Reading a nanobody interface with a DUF3572 protein, change by change

The starting design is a 113-residue nanobody that lies against the helices of a DUF3572 domain-containing protein from Rhodobacterales, using its framework, CDR2 and CDR3. All structures here are models of the two proteins together, and every outcome is a prediction drawn from them, not a measurement.

Target sequence: MMNEATAQTIALNVLTWLAGDDDLFAIFMGSSGMSAQELAQRAGEAEVLAAVLDFVTMDDAWVLRWAEETGGAPTAPMEARMALPGGAQVNWT

Starting nanobody: QVQLVESGGGLVQPGRSLRLSCAASGYNISHKTVAWYRQAPGKQRELVASIAKGDIRLYADSVKGRFTISRDNGKNTVYLQMNSLKPEDTAVYYCNVLNLRYWGQGTQVTVSS

Modelled complex:
């Protein structure tokens, strides 16, 4: 099982990737209700990082695009979500 | 064709500061997401700070308030100002442009009394 520190690193990598995509970042900001400034200030919070992972894992195409563009493992965002607070409530397979 | 060169590392005492530079050539980084990573021996490489399009700056919780990422588009360079350094900041620091999948040699930062 992935430890929380590794999960936070993966989540921050995903948020960094989102911030570089104008269209997708706007969708995330709208759905989460957070501004870019608020996200930048709160990016270290497990709650915010969990929200980032919840968002990107809603669509397999987004996860695959993230993996291709960053070099990350396609399974990493879901594994990271499970390692962050609230992850045990998500029972997908 | 793209070259990123990290510099500015060194050996410093706890509480001191260092400024790392990531100079790019063959590629304009002014509109790109650039991130600093670090890797300590025996640990996984971790993202430390990033600066995205529109100068949105993100930091890992472990460095927030102590490190500042910035860029100078005129010099095609991204900086990491590291203040209040701690022994746990000891690592090789790498810069990377998002969507580029190569890593340079990095620059060693050692924080030790």
């Amino acid at each position: 099982m992935m430890n929380e520190a590794t999960a936070q690193t993966i989540a921050l990598n995903v948020l960094t990737w989102l911030a570089g995509d104008d269209d997708l970042f706007a969708i995330f900001m709208g759905s989460s209700g957070m501004s870019a400034q608020e996200l930048a200030q709160r990016a270290g919070e497990a709650e915010v990082l969990a929200a980032v992972l919840d968002f990107v894992t809603m669509d397999d195409a987004w996860v695959l695009r993230w993996a291709e563009e960053t070099g990350g493992a396609p399974t990493a965002p879901m594994e990271a979500r499970m390692a962050l607070p609230g992850g045990a409530q998500v029972n997908w397979t | 064709q793209v070259q990123l060169v990290e510099s500015g590392g060194g050996l410093v005492q706890p509480g001191r500061s260092l400024r790392l530079s990531c100079a790019a050539s063959g590629y304009n980084i002014s509109h790109k997401t650039v991130a600093w990573y670090r890797q300590a021996p025996g640990k996984q490489r971790e993202l430390v700070a990033s600066i995205a399009k529109g100068d949105i700056r993100l930091y890992a919780d472990s460095v927030k308030g102590r490190f500042t990422i910035s860029r100078d588009n005129g010099k095609n360079t991204v900086y990491l100002q590291m203040n209040s350094l701690k022994p746990e900041d000891t690592a090789v620091y790498y810069c990377n442009v998002l969507n580029l999948r190569y890593w340079g040699q990095g620059t060693q930062v050692t924080v030790s009394s």

Residues are numbered sequentially along each chain, not by an antibody scheme. In the binder's framework, Y37 hydrogen bonds to target N13, L47 rests on target L12, N13 and T16, and K64 hydrogen bonds to the backbone of target Q41. In CDR2, S50, A52, I56 and L58 cover a mostly nonpolar patch around target T16, A19 and A40, while K53 forms a salt bridge with target D22. CDR3 meets target W17, E68 and E69. Each variant is made from, and compared with, the best design so far, called the parent.

What happens when the binder takes S50D/Y59F/N99Y, two changes in CDR2 and one in CDR3?

Result: The variant is far less likely to bind, by the model, and the parent stays. In the parent, S50 hydrogen bonds to target T16, Y59 only grazes target L12, and N99 lies against target E69. The variant has no reliable placement, so its contacts are unknown. Burying an aspartate's charge beside T16 could be costly, but the three changes cannot be judged separately.

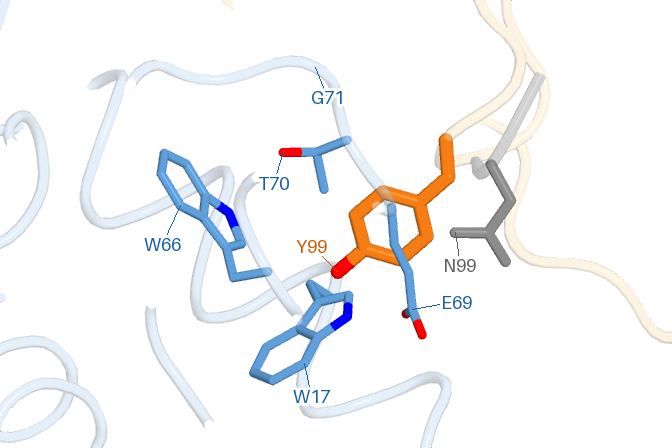
N99Y is laid onto the parent's pose near target W17, E69 and T70, with the old side chain gray, the new one orange and target residues blue. Throughout, dashed lines are the polar contacts of just the one model drawn; only those that persist from model to model count as bonds in the text.

How does R101I, which trades a long, charged CDR3 side chain for a branched hydrocarbon, affect the design?

Result: Predicted binding is much weaker. Binder R101 lies along target E68 and hydrogen bonds to its backbone. An isoleucine side chain cannot donate that bond or complement this acidic stretch, which may be why the model finds no convincing complex.

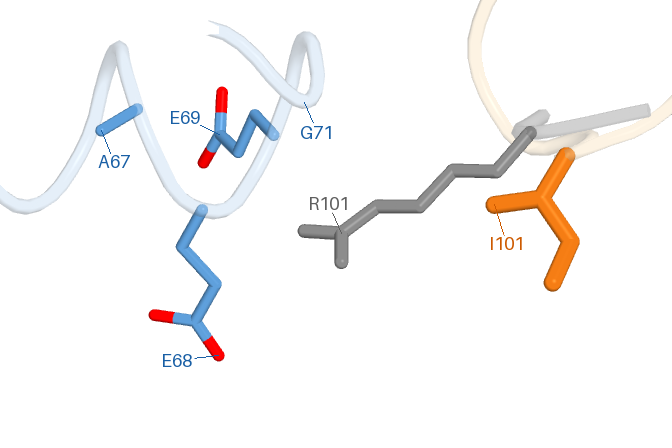
R101I is overlaid on the parent's pose beside target A67, E68, E69 and G71.

What does Y59D do, putting a small acid in place of a CDR2 aromatic ring?

Result: The model rates this variant far less likely to bind. Binder Y59 hardly reaches target L12, so direct contacts do not explain why the variant lacks a dependable pose. The tyrosine may instead support the nanobody's own structure.

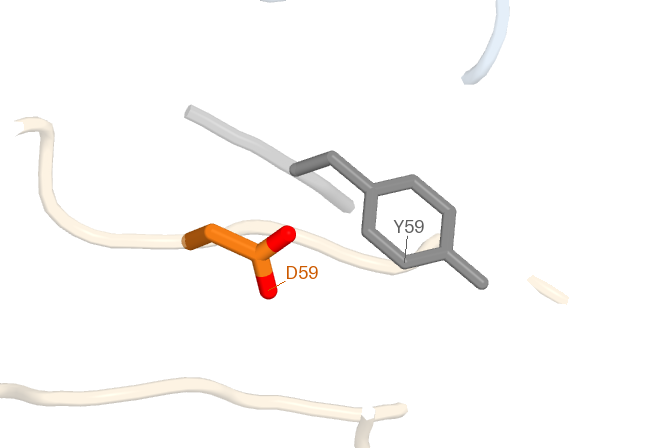
Y59D is shown with no target residue near enough to be drawn.

Next door in CDR2, what comes of exchanging one aliphatic side chain for another with L58V?

Result: The variant is predicted to bind much more weakly. Binder L58 reaches target L15, T16 and A40, spanning two helices. No trustworthy pose emerges with valine, which is shorter and branches nearer the backbone, and so probably leaves that space unfilled.

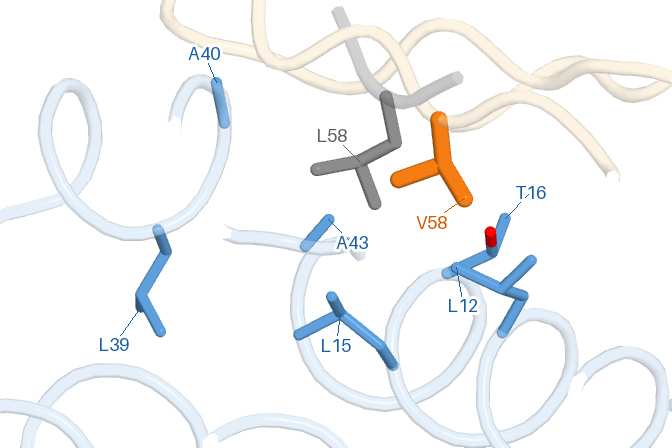
L58V is shown among target L15, T16, L39 and A40.

Suppose the CDR2 serine becomes a large aromatic residue through S50W. How does the design fare?

Result: It is far less likely to bind, by the model. Binder S50 sits against target T16 and hydrogen bonds to it. Tryptophan removes the hydroxyl and probably crowds the helix, though the variant cannot be placed well enough to confirm this.

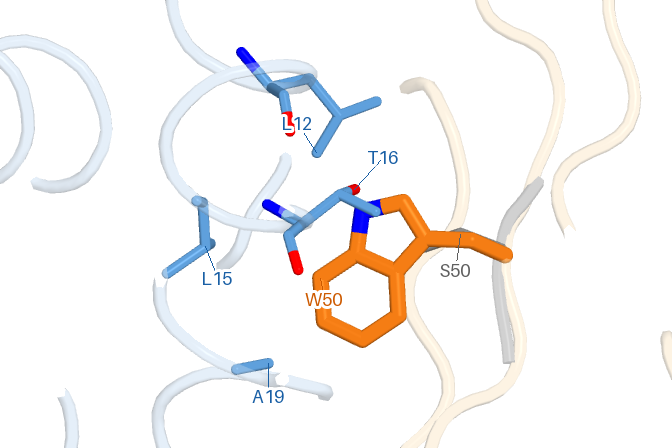
S50W is superimposed on the parent's pose with target L12, L15, T16 and A19.

In CDR3, what is the effect of L98Y?

Result: Much weaker binding is predicted. Binder L98 leans on target W17, whereas the tyrosine variant has no settled position. Two aromatic rings can pair well, but only with suitable room and orientation, and this site may offer neither.

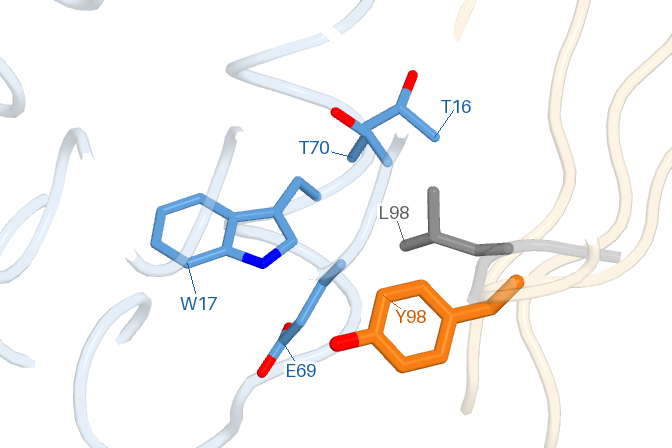
L98Y is set onto the parent's pose near target T16, W17, E69 and T70.

What about S50R, which brings a flexible, positively charged hydrogen bond donor to CDR2?

Result: By the model, binding becomes far less likely, and the starting design remains the parent. No credible pose shows arginine replacing the serine's bond to target T16. Together with the tryptophan variant, this suggests that the position has room for only a small side chain.

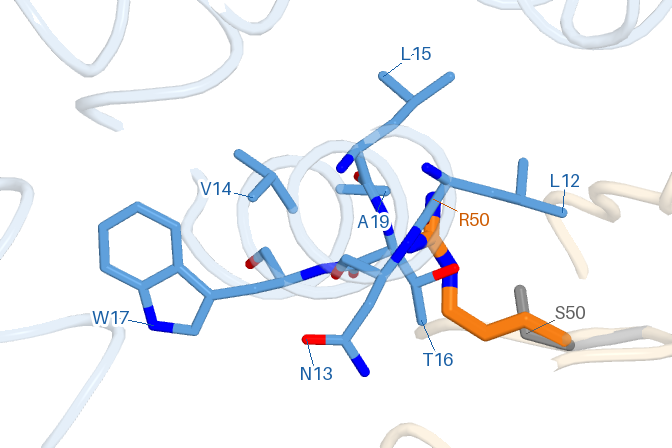
S50R is laid onto the parent's pose along target L12, N13, T16 and A19.

How does the binder respond to N99K, an amide exchanged for an amine in CDR3?

Result: The variant is predicted to bind more tightly and becomes the parent. Both the asparagine and the lysine rest against target E69, so the partner is unchanged. The likely gain is electrostatic, since a positive charge now lies beside the glutamate.

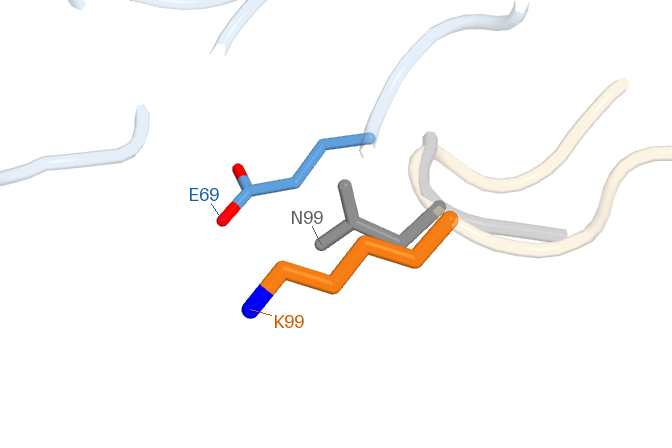
N99K is shown beside target E69.

With K99 in the parent, what follows from I56F/R57A/K99L, spread over CDR2 and CDR3?

Result: This variant is predicted to bind more weakly and is set aside. Binder F56 keeps the isoleucine's contacts with target F25 and A36 and adds A19 and A40. Position 57 still just brushes target A40, and L99 still meets target E69. Elsewhere, binder K64 gains packing against target Q41, while K53 loses its packing against target D22. Removing two positive charges against an acidic target may outweigh the extra contact, although no single change can be blamed.

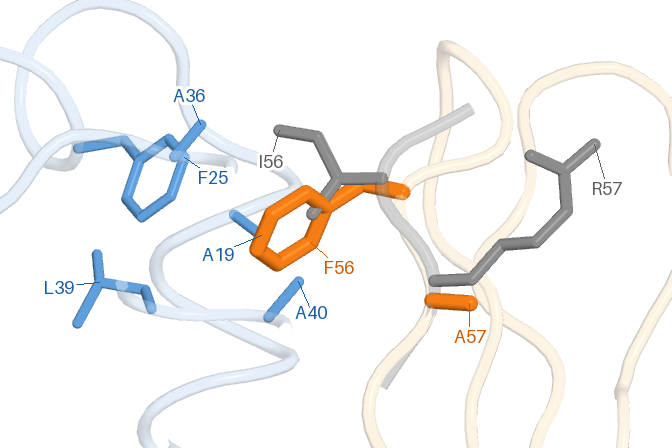
I56F and R57A are shown with target A19, F25, A36 and A40.

What does the binder make of A52H, which places an imidazole ring in CDR2?

Result: The model makes it less likely to bind, so A52 stays. The alanine touches target A19, and histidine reaches T16 as well. Binder L47 and R101 gain contact with target T16 and E68, respectively. However, binder Y37 loses its hydrogen bond to target N13, and K53 and I56 lose their packing against target D22 and F25. The larger ring seems to shift the binder at the expense of other contacts.

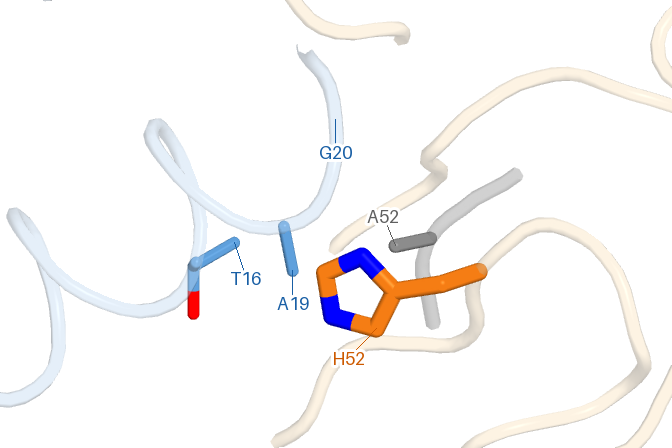
A52H is shown next to target T16, A19 and G20.

Back at CDR2 position 58, what happens with L58F?

Result: Predicted binding is much tighter, and F58 joins K99 in the parent. Phenylalanine keeps the leucine's contacts with target L15, T16 and A40 and extends to A19, L39 and A43. Binder L47 also gains a backbone hydrogen bond to target T9. Valine, leucine and phenylalanine fare progressively better here, which suggests a hydrophobic hollow between the helices that the ring fills most completely.

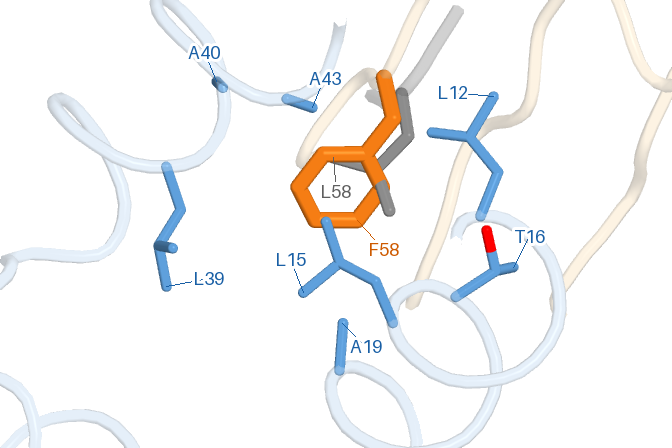
L58F is shown amid target L15, T16, A19, L39, A40 and A43.

Turning to CDR1, how does T33L fare?

Result: The variant is far less likely to bind, by the model, and is not kept. Binder T33 lies against target T16, and with leucine no dependable complex appears. Leucine is larger and lacks the hydroxyl, but the parent's contact alone does not explain so large a drop.

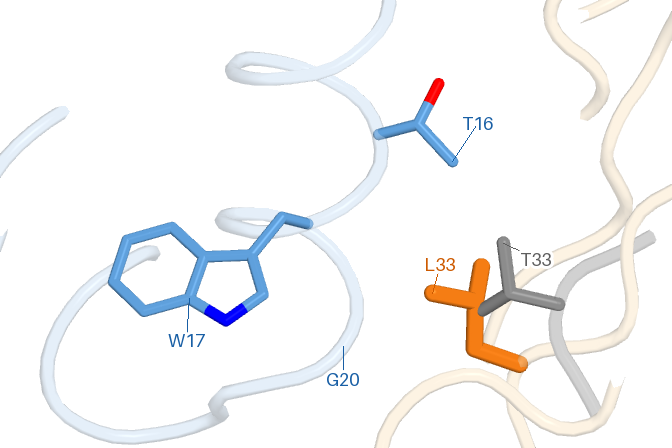
T33L is shown near target T16, W17 and G20.

What is the effect of adding a positive charge to CDR2 with I56K?

Result: The model predicts much weaker binding. In this parent, I56 rests on the ring of target F25, and the lysine variant cannot be placed with confidence. Unlike position 99, this site faces nonpolar residues, so the charge probably sheds water without finding a partner.

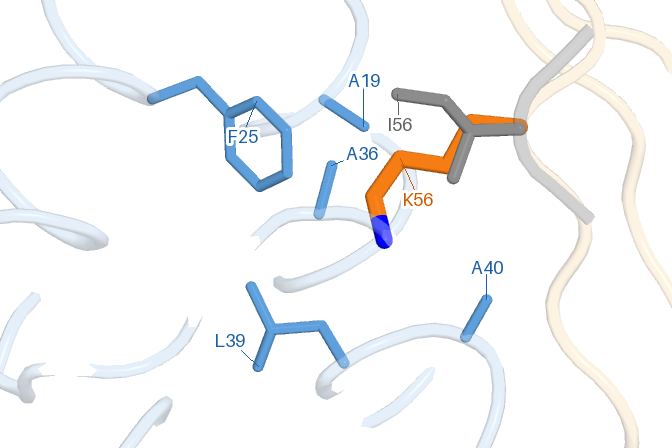
I56K is overlaid on the parent's pose by target A19, F25, A36 and A40.

How does the design respond to R57N/F58R/L98E, which rearranges charges in CDR2 and CDR3?

Result: Binding is far less likely, by the model, with no reliable pose to inspect. In the parent, R57 only skims target A40, but F58 fills the hollow and L98 contacts target W17 and T70. Putting charges at those two packing positions is a plausible cause, though their effects are not separated.

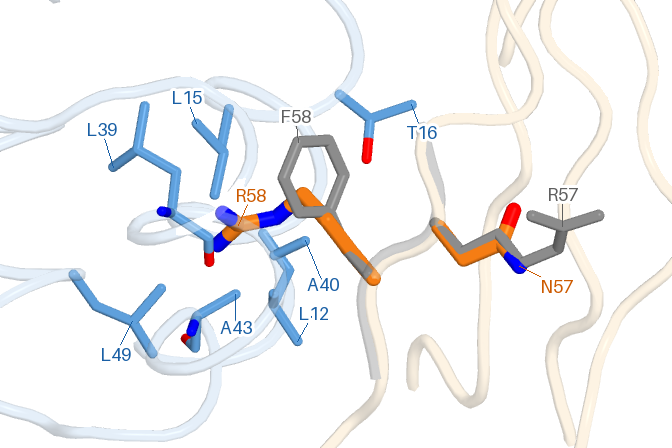
F58R and R57N are laid onto the parent's pose near target L15, L39, A40 and A43.

And what of S50I/F58L/R101N, in the same two loops?

Result: The variant is expected to bind much more weakly, and the parent stands. It loses the hydroxyl that bonds to target T16, returns position 58 to leucine, and shortens binder R101, which now lies against target T70 and G71. Its pose is too uncertain to read. Earlier variants show that all three positions are sensitive, so each could contribute.

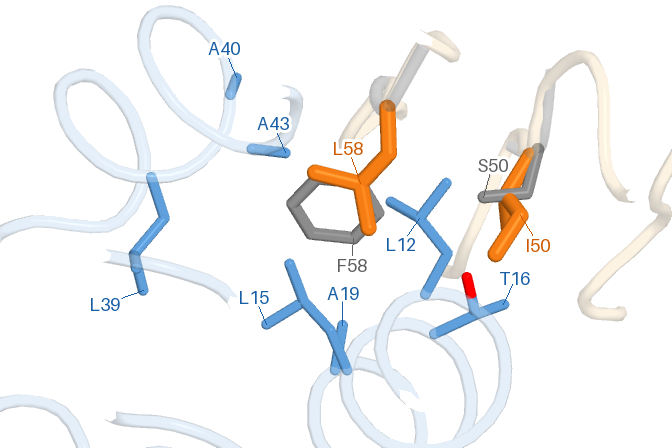
F58L and S50I are superimposed on the parent's pose with target L15, T16, A19 and A40.

What happens with S30A/T33L/I56L, two changes in CDR1 and one in CDR2?

Result: Tighter binding is predicted, and all three changes are carried forward. Binder position 30 makes no lasting target contact as either serine or alanine. L33 keeps the contact with target T16 and adds G20, while L56 keeps target F25 and adds A36. Binder Y37 also gains contact with target T9. The broader packing may help, but no one change earns the credit. T33L alone fares far worse on the same parent, so its effect appears to depend on its companions, in a way the contacts do not explain.

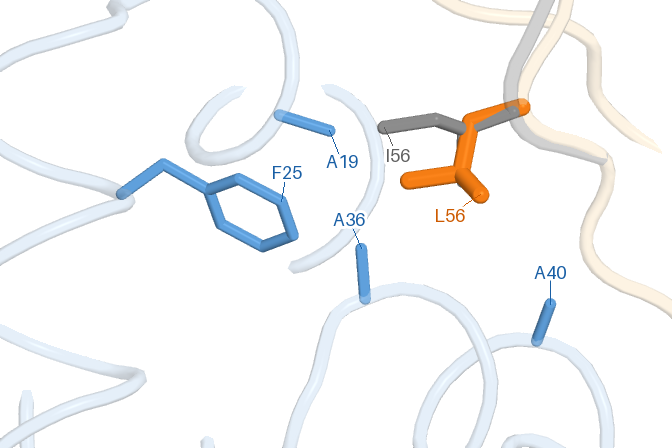
I56L is shown with target A19, F25, A36 and A40.

This last variant is the best design overall. It carries S30A/T33L/I56L/L58F/N99K and is predicted to bind much more tightly than the start, with a confidently modeled interface.

Final nanobody: QVQLVESGGGLVQPGRSLRLSCAASGYNIAHKLVAWYRQAPGKQRELVASIAKGDLRFYADSVKGRFTISRDNGKNTVYLQMNSLKPEDTAVYYCNVLKLRYWGQGTQVTVSS

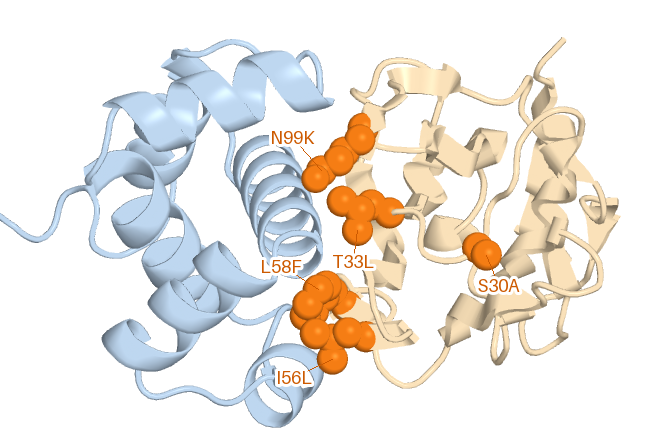
The whole final complex is shown with the target pale blue, the binder pale orange and the side chains that differ from the start as orange spheres.

Against this target, the predictions favor a hydrophobic center with charge matched at its edges. The clearest preference is for phenylalanine at binder position 58, in the hollow lined by target L15, T16, A19, L39, A40 and A43. Beside it, they favor small residues against the helix, with S50 hydrogen bonding to target T16 and A52 touching A19, and an aliphatic residue at 56 against target F25 and A36. Leucine suits position 98, near target T16 and W17, while leucine at 33 is supported only in company with A30 and L56.

At the edges of the final model, binder K53 and K99 form salt bridges with target D22 and E69, and R101 lies against target T70 and G71. The framework, never varied here, adds hydrogen bonds from Y37, Q44, L47 and K64 to target N13, T6, T9 and Q41, respectively. The predictions argue against bulk at 50 or 52, a shorter side chain at 58, charge in the nonpolar patch, tyrosine at 98, aspartate at 59 and giving up the arginine at 101.